# A minibinder for an Acinetobacter DUF4123 protein

The starting design is a 75-residue minibinder that meets its target, a DUF4123 domain-containing protein from Acinetobacter, through strands, loops and a helix.

Target sequence: MKSIELLEQISENNLETNFYLLIDAAKEPLFIKKWLKKIPQKKIVQIGNLFEGTIDETTPLEVSPLLVRINSELKYEIETQLLVNNDSEMFSIIETTLSRYELINHLQPFLQAELPNGELALFRFYDPSIVKILNKMLDEENFVLLTTPIKNWWYQSSDNNYLSLKSN

Starting design: DDGNPVYIDVYPRSDDPADLERARAGLRLILASLQARDPSVTLVEGSSPDSPDAIGPRVTADGDLRRYARITIRI

Structure prediction before any mutation:
């Protein structure tokens, strides 16, 4: 499904659920930096930063995982400035009943994984390439914990189609 | 599969060689765990926890550098 087809589905919903764009900005930092400069300051506060409050909080926004609610205020900007003609595998779309704050709080614990040797790993679940294999990377318990509040999760493929998250 | 590489990152505690070596050990643990779950997981050619290239800057465009210990895999 192409991004415009998916966004048209979103526009047709009578909103018991919310839709969010999840951005792996590190895939295209200069592109995201240019986009951020175009956004009015009052709209910049609507951009969630999954790294805020974490070990990675000092990371510049243009290389941080960003969460943007898809609504009428941002819909056309998202399509025209971010999604059209972009095949960089940097976007996911999440449907959930959670607010942006609740979704950020839900996702943040999954960013850091403690290994048996005590080291921390960054779990890049916001990377569409990892979303594609999420059911293989997580055991069933953690997959259920991550996905239970999420109604739908689409990820950008290398051919710029949006595919649904695979289940176990 | 459609085959874009997947990055696996571990946070070194510092630039001290002992901390870098512990981060490499972390990469080995993750790789072993993934391969146990899915034997088709492979390293991208030239990627290895032991490679000099596993340690390096990952965010360089406008001056903020973060070192990750990184390997690149395919499913």
């Amino acid at each position: 499904m192409k991004s415009i087809e998916l966004l048209e589905q979103i526009s047709e919903n009578n909103l018991e659920t919310n839709f969010y764009l999840l951005i792996d900005a590190a895939k295209e930092p200069l592109f995201i930096k240019k986009w951020l400069k175009k956004i009015p300051q009052k709209k910049i506060v609507q951009i969630g930063n999954l790294f805020e409050g974490t070990i990675d909080e000092t990371t510049p926004l243009e290389v941080s995982p960003l969460l943007v609610r898809i609504n009428s205020e941002l819909k056309y900007e998202i399509e025209t400035q971010l999604l059209v003609n972009n095949d960089s595998e940097m976007f996911s779309i999440i449907e959930t009943t959670l607010s942006r704050y609740e979704l950020i709080n839900h996702l943040q614990p999954f960013l850091q994984a403690e290994l048996p040797n005590g080291e921390l790993a960054l779990f890049r679940f916001y990377d569409p390439s990892i979303v594609k294999i999420l059911n293989k990377m997580l055991d069933e318990e953690n997959f259920v914990l991550l996905t239970t509040p999420i109604k739908n999760w689409w990820y950008q493929s290398s051919d710029n189609n949006y595919l649904s998250l695979k289940s176990n | 599969d459609d085959g874009n590489p997947v990055y696996i990152d571990v946070y070194p505690r510092s630039d001290d060689p002992a901390d870098l070596e512990r981060a490499r050990a972390g990469l080995r643990l993750i790789l072993a765990s993934l391969q146990a779950r899915d034997p088709s997981v492979t390293l991208v050619e030239g990627s290895s926890p032991d490679s000099p290239d596993a340690i390096g800057p990952r965010v360089t465009a406008d001056g903020d550098l973060r070192r990750y210990a990184r390997i690149t895999i395919r499913i």

The binder's first strand and the following loop run alongside a target strand, with binder D9 and Y11 making backbone hydrogen bonds to target L122 and L120. The binder's helix lies against target L115, N117, E119 and M137, and salt bridges reach target D56, E119, K132 and K136. All structures and binding outcomes described here come from computation rather than measurement.

Each round alters the best design so far, called the reference, and is judged against it. Changed positions always belong to the binder.

## Round 1: Position 20

The change is L to R at position 20, a helix site with no consistent target contact. The variant is predicted to bind much more weakly and is set aside. It cannot be placed reliably on the target, and the contacts do not explain the loss.

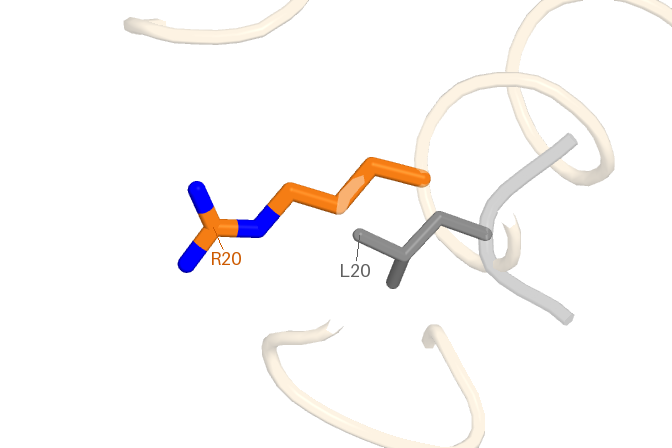
L to R at position 20, with the old side chain gray and the new one orange; target residues, blue in close-ups, are too distant to appear. Each close-up shows one of several predicted models, with close polar atoms joined by dashes; some don't hold up in repeat predictions, and the text doesn't count them.

## Round 2: Positions 13 and 66

R to L at position 13 accompanies R to P at position 66. Loop residue R13 forms a salt bridge with target E119 and a hydrogen bond to the backbone of target G118, while R66, in the third strand, pairs with target D56.

Together the changes are expected to hurt greatly. No dependable binding arrangement emerges. Lost charge pairing could be responsible, as could a proline disrupting the strand.

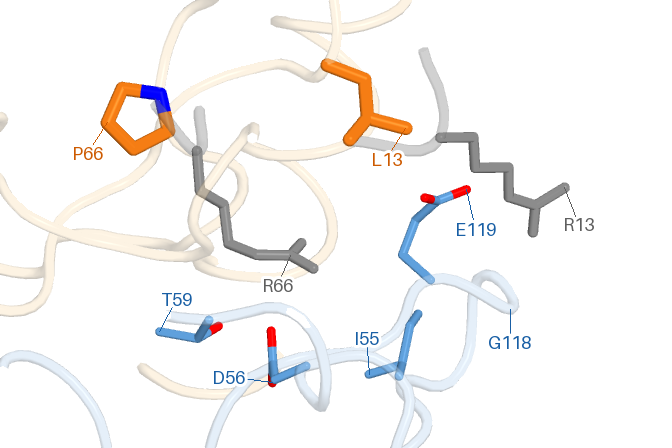
R to L at position 13 and R to P at position 66, overlaid on the earlier pose near target D56, G118 and E119.

## Round 3: Positions 4 and 29

This round combines N to H at position 4 with L to R at position 29. Loop residue N4 hydrogen-bonds to target E89, and helix residue L29 rests against target N117.

The result is a far poorer predicted binder, whose position on the target is uncertain. Histidine may miss the hydrogen bond, or arginine may fit badly where a nonpolar side chain lay.

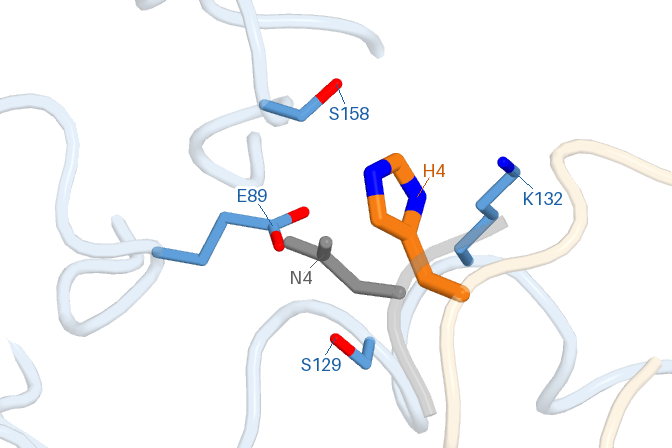
N to H at position 4, overlaid on the earlier pose near target E89, S129 and K132.

## Round 4: Position 62

The change is D to R at position 62, where the binder's loop aspartate sits near the similarly charged target E62. The reversal is predicted to be deleterious, and no convincing complex results. Although it should relieve that repulsion, target K33 is also nearby, so it may merely exchange one unfavorable pairing for another.

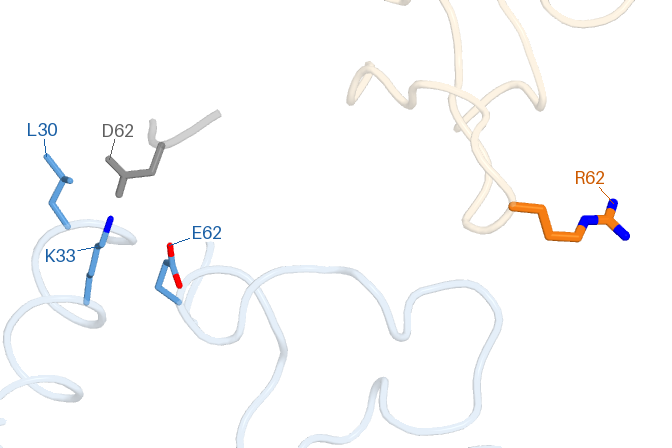
D to R at position 62, overlaid on the earlier pose near target L30, K33 and E62.

## Round 5: Positions 10 and 22

V to R at position 10 comes with R to H at position 22. V10, in the first strand, brushes target L115, E119, L120 and A121. Helix residue R22 lies against target E119 in a salt bridge.

This variant is predicted to bind far more weakly and has no trustworthy placement. A long, charged side chain may crowd the paired strands, though the shortening at position 22 could also contribute.

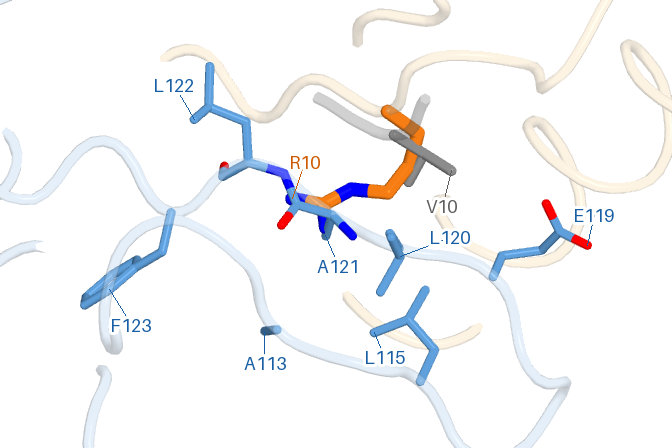
V to R at position 10, overlaid on the earlier pose near target L115 and E119 through F123.

## Round 6: Positions 22 and 25

Both changes lie in the helix: R to Q at position 22 and A to L at position 25. R22 pairs with target E119, while A25 grazes target N117.

The combination is predicted to be strongly deleterious, leaving the complex ill defined. Glutamine lacks the charge for a salt bridge and leucine may need too much room, but neither effect is isolated.

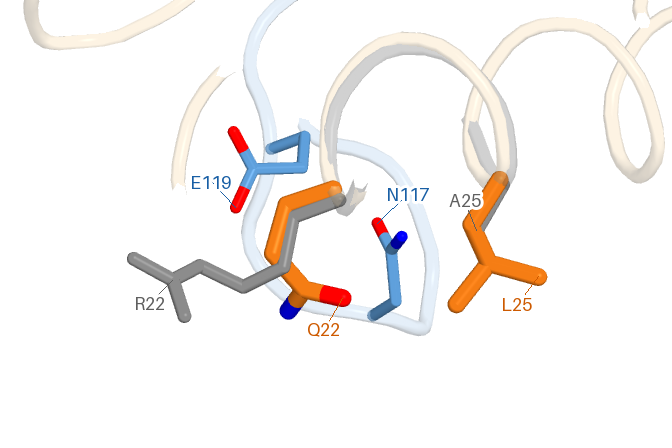
R to Q at position 22 and A to L at position 25, overlaid on the earlier pose near target N117 and E119.

## Round 7: Position 38

D to N at position 38 alters a loop residue that forms a salt bridge with target K136. The change is expected to hurt, and the new contacts cannot be assigned reliably. Because asparagine keeps nearly the same shape, the negative charge is probably what matters.

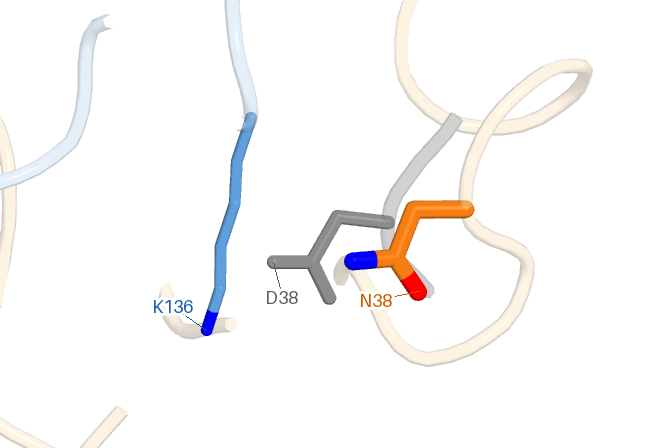
D to N at position 38, beside target K136.

## Round 8: Positions 11 and 61

Two loop sites change, Y to F at position 11 and A to L at position 61. Y11 nestles against target I55, D56 and L120 through L122, hydrogen-bonding to D56 and the L120 backbone. A61 has no persistent contact.

The variant is a poorer predicted binder, with no settled placement, so the starting design remains the reference. Phenylalanine lacks the hydroxyl for bonding to target D56, a plausible cost, although the larger residue at position 61 may share the blame.

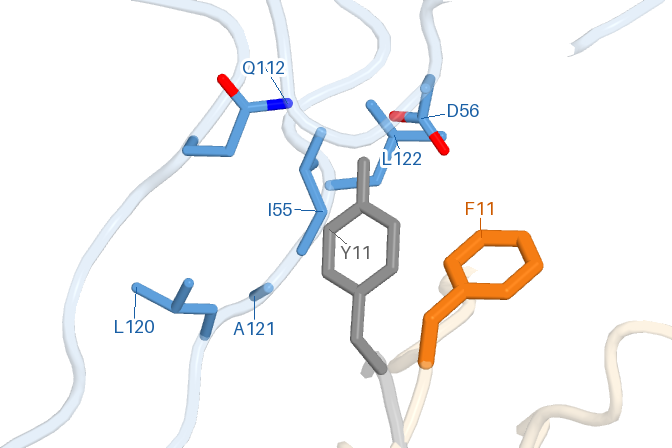
Y to F at position 11, overlaid on the earlier pose near target I55, D56, Q112 and L122.

## Round 9: Positions 8 and 29

I to V at position 8 is paired with L to I at position 29. I8, in the first strand, just reaches target M137, and L29 leans on target N117.

The variant is predicted to bind much more tightly and becomes the reference. V8 has no regular target contact, while I29 meets both target P116 and N117. Elsewhere, binder N4 gains a hydrogen bond to the target S129 backbone and contact with target K132, and binder Y7 settles against target R124. Binder D1 loses its salt bridge to target K132. These scattered shifts suggest a subtle reseating of the binder, which cannot be credited to either change alone.

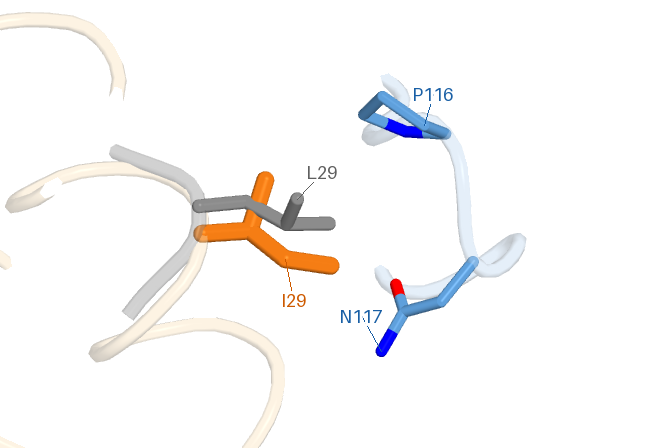
L to I at position 29, beside target P116 and N117.

## Round 10: Position 5

The change is P to R at position 5, in the first strand, where proline lightly touches target S129. It is predicted to be beneficial and joins V8 and I29 in the reference.

R5 also only skims target S129. Farther away, binder R37 gains a hydrogen bond to the target L138 backbone, and binder V6 loses contact with target I133. Replacing proline may relax the strand, but the local contacts offer no explanation.

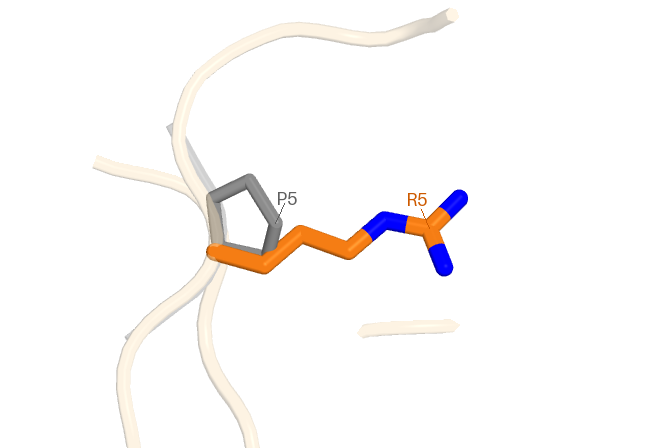
P to R at position 5, with no target residue near enough to show.

## Round 11: Position 29

I to L at position 29 restores the original residue where isoleucine contacts target P116 and N117. The reversion is predicted to be about neutral, and the reference keeps I29. Leucine retains only the N117 contact, suggesting that reaching target P116 is dispensable in this background.

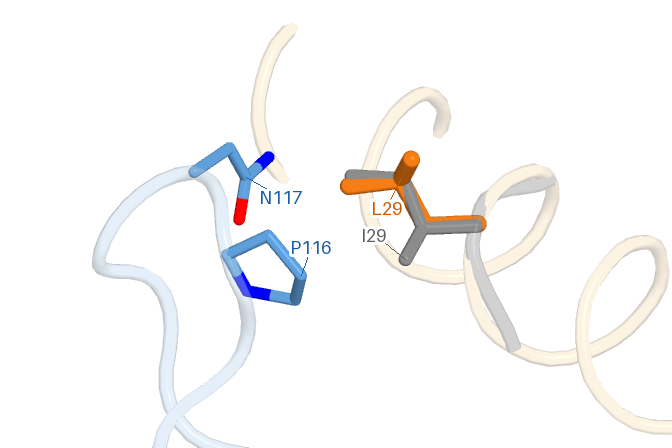
I to L at position 29, beside target P116 and N117.

## Round 12: Position 8

V to I at position 8 reverts a residue with no lasting target contact. Predicted binding is essentially unchanged, and V8 stays. Isoleucine again brushes target M137, apparently to little effect. With R5 present, either change from round 9 can thus be undone singly, leaving the source of that gain unresolved.

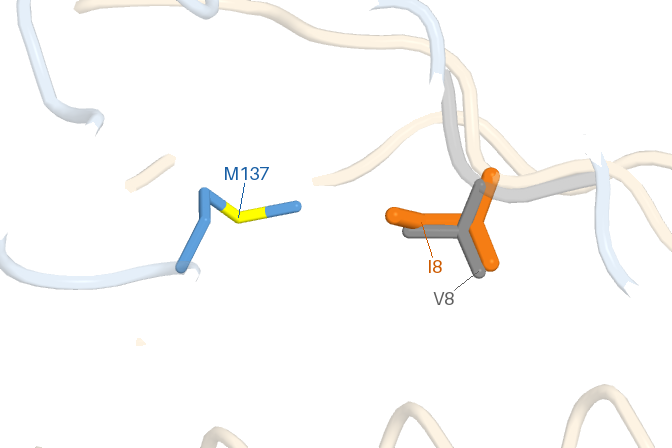
V to I at position 8, beside target M137.

## Round 13: Position 20

L to R at position 20 is now made in the current reference, where L20 still has no regular target partner. The variant is predicted to bind about equally well and is not adopted.

R20 finds no partner either, and binder N4 loses its packing against target K132. The contrast with round 1 shows that a change's effect depends on the surrounding sequence; perhaps this reference better tolerates disturbance.

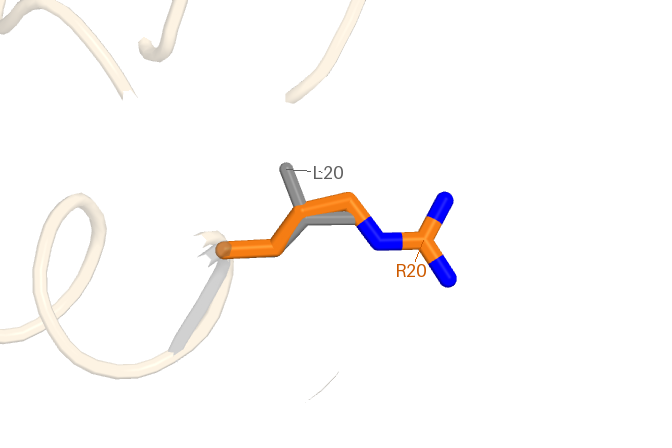
L to R at position 20, with no target residue close enough to show.

## Round 14: Positions 10 and 13

V to A at position 10 accompanies R to E at position 13. V10 lightly contacts target L115 and E119 through A121, while R13 bonds to target E119 and the G118 backbone.

The pair is expected to hurt severely, and no reliable complex is obtained. Glutamate probably turns attraction to target E119 into repulsion, and alanine may leave a gap beside the paired strands.

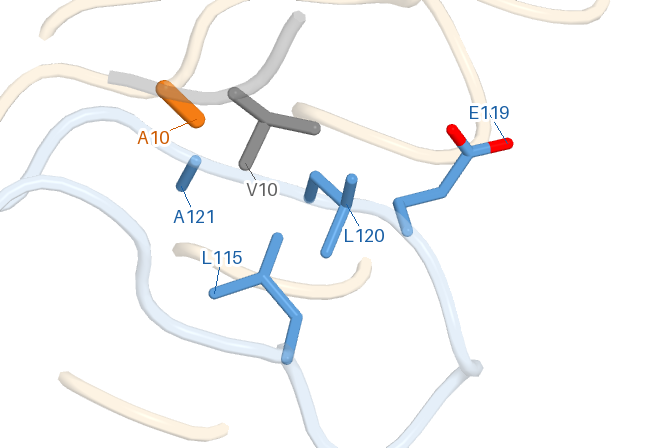
V to A at position 10, near target L115, E119, L120 and A121.

## Round 15: Positions 11 and 58

The changes are Y to I at position 11 and R to M at position 58. In this reference, Y11 keeps its earlier contacts and also touches and hydrogen-bonds to target Q112. R58, in the second strand, has no stable target contact.

The variant is predicted to bind more weakly. I11 preserves the backbone bond to target L120 and contact with target I55 and L122, but loses the remaining packing and the bonds to target D56 and Q112. M58 stays unengaged. Binder R22 gains a salt bridge to target E119 and binder Y68 a hydrogen bond to target D56, while binder N4 slips from target K132. The gains apparently cannot replace tyrosine, though position 58 may also matter.

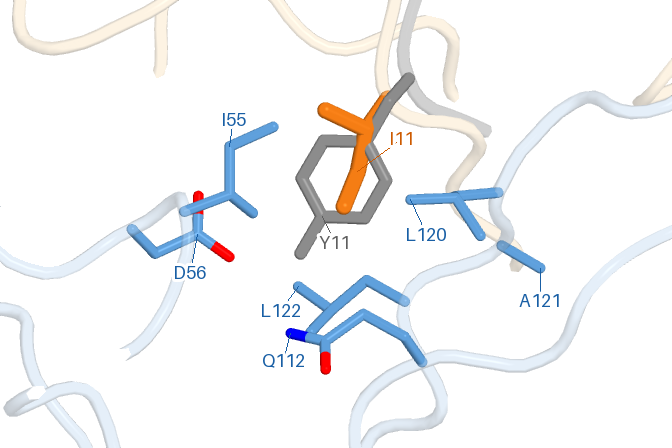
Y to I at position 11, among target I55, D56, Q112 and L120 through L122.

## Round 16: Positions 11 and 61

Y to M at position 11 comes with A to Y at position 61. Y11 links target I55 and D56 with Q112 and the L120 strand. A61 now rests against target T58 and P60, sharing a backbone hydrogen bond with T58.

This is a much poorer predicted binder. M11 retains only what isoleucine did, and Y61 touches target T58, T59 and P60 without the backbone bond. Binder R22 gains its salt bridge to target E119, while binder I75 loses contact with target K136. Lost hydrogen bonds in both loops likely outweigh the additions.

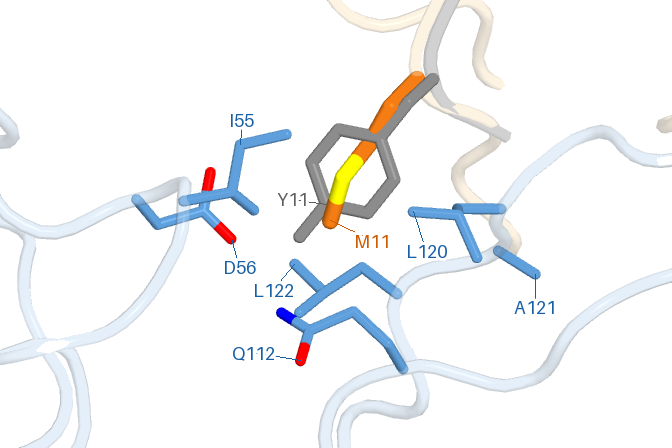
Y to M at position 11, among target I55, D56, Q112 and L120 through L122.

## Round 17: Positions 37 and 60

R to M at position 37 is combined with T to K at position 60. Helix residue R37 hydrogen-bonds to the backbone of target K136 and L138. T60, in the second strand, grazes target T58 and P60.

The changes are predicted to be deleterious. M37 lies against target K136 and M137 without those bonds, and K60 makes no consistent contact. Binder D38 and I75 lose their interactions with target K136, and binder Y11 its packing against target Q112. Methionine's nonpolar tip may loosen this edge of the interface, although its effect is not separated from lysine's.

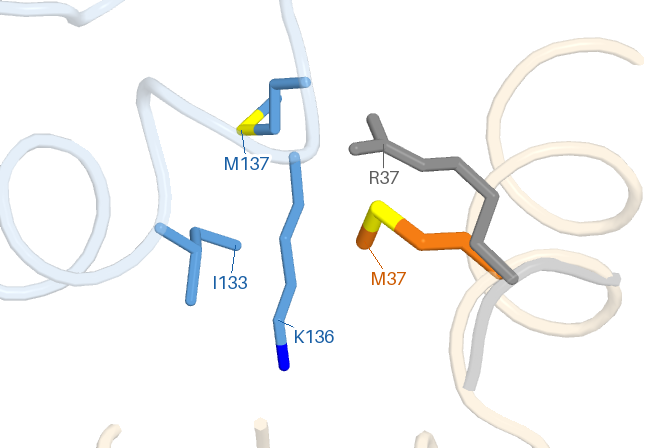
R to M at position 37, with the old binder overlaid on the new pose near target I133, K136 and M137.

## Round 18: Positions 13 and 61

R to Q at position 13 joins A to M at position 61. R13 engages target G118 and E119, while A61 sits against target T58 and P60.

The variant is predicted to bind far more weakly and is not retained. Its placement is uncertain. Losing the charge opposite target E119, crowding the target loop at T58, or both could be responsible.

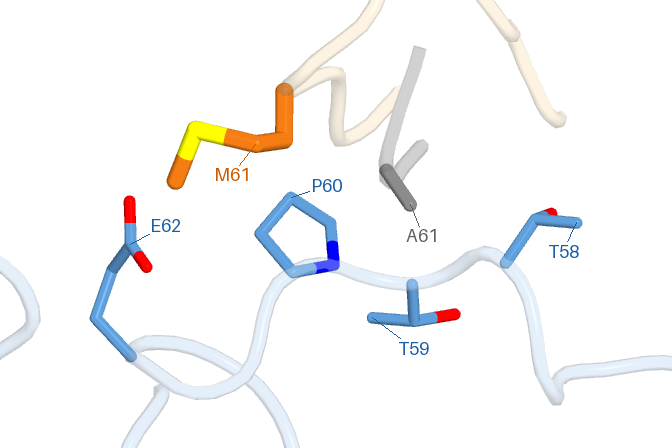
A to M at position 61, near target T58, T59, P60 and E62.

## What the target favors

The best design comes from round 10 and carries I to V at position 8, L to I at position 29 and P to R at position 5. It is a far better predicted binder than the start, with a confidently modelled interface.

Final design: DDGNRVYVDVYPRSDDPADLERARAGLRIILASLQARDPSVTLVEGSSPDSPDAIGPRVTADGDLRRYARITIRI

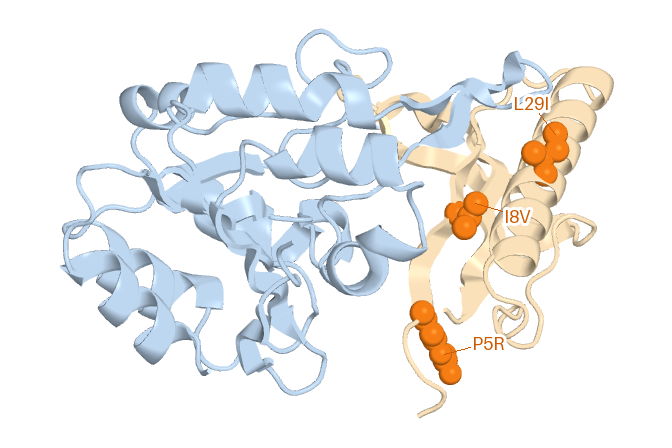
The final complex, with the target pale blue, the binder pale orange and side chains that differ from the start as orange spheres.

The predictions favor backbone pairing from binder positions 9 and 11 to target L122 and L120. Tyrosine appears to suit position 11, offering a ring for packing and a hydroxyl for the polar neighborhood of target D56 and Q112. They also favor binder R13 opposite target E119, a hydrogen-bond donor such as binder R37 beside the target K136 and L138 backbone, and a negative charge at binder position 38. Of these side chains, only D38 is tested alone.

Nonpolar binder residues V6, I30, L34 and I75 supply further modelled contact, though none is varied. Position 29 accepts isoleucine or leucine and position 8 valine or isoleucine, at least singly, while position 5 fares better with arginine than proline.

The predictions disfavor neutralizing binder D38 or placing arginine at position 62. On the less certain evidence of paired changes, they also discourage replacing binder V10, Y11, R13, R22 or R37, putting arginine at position 29 or proline at position 66, and enlarging the alanines at positions 25 and 61, where the binder approaches target loops.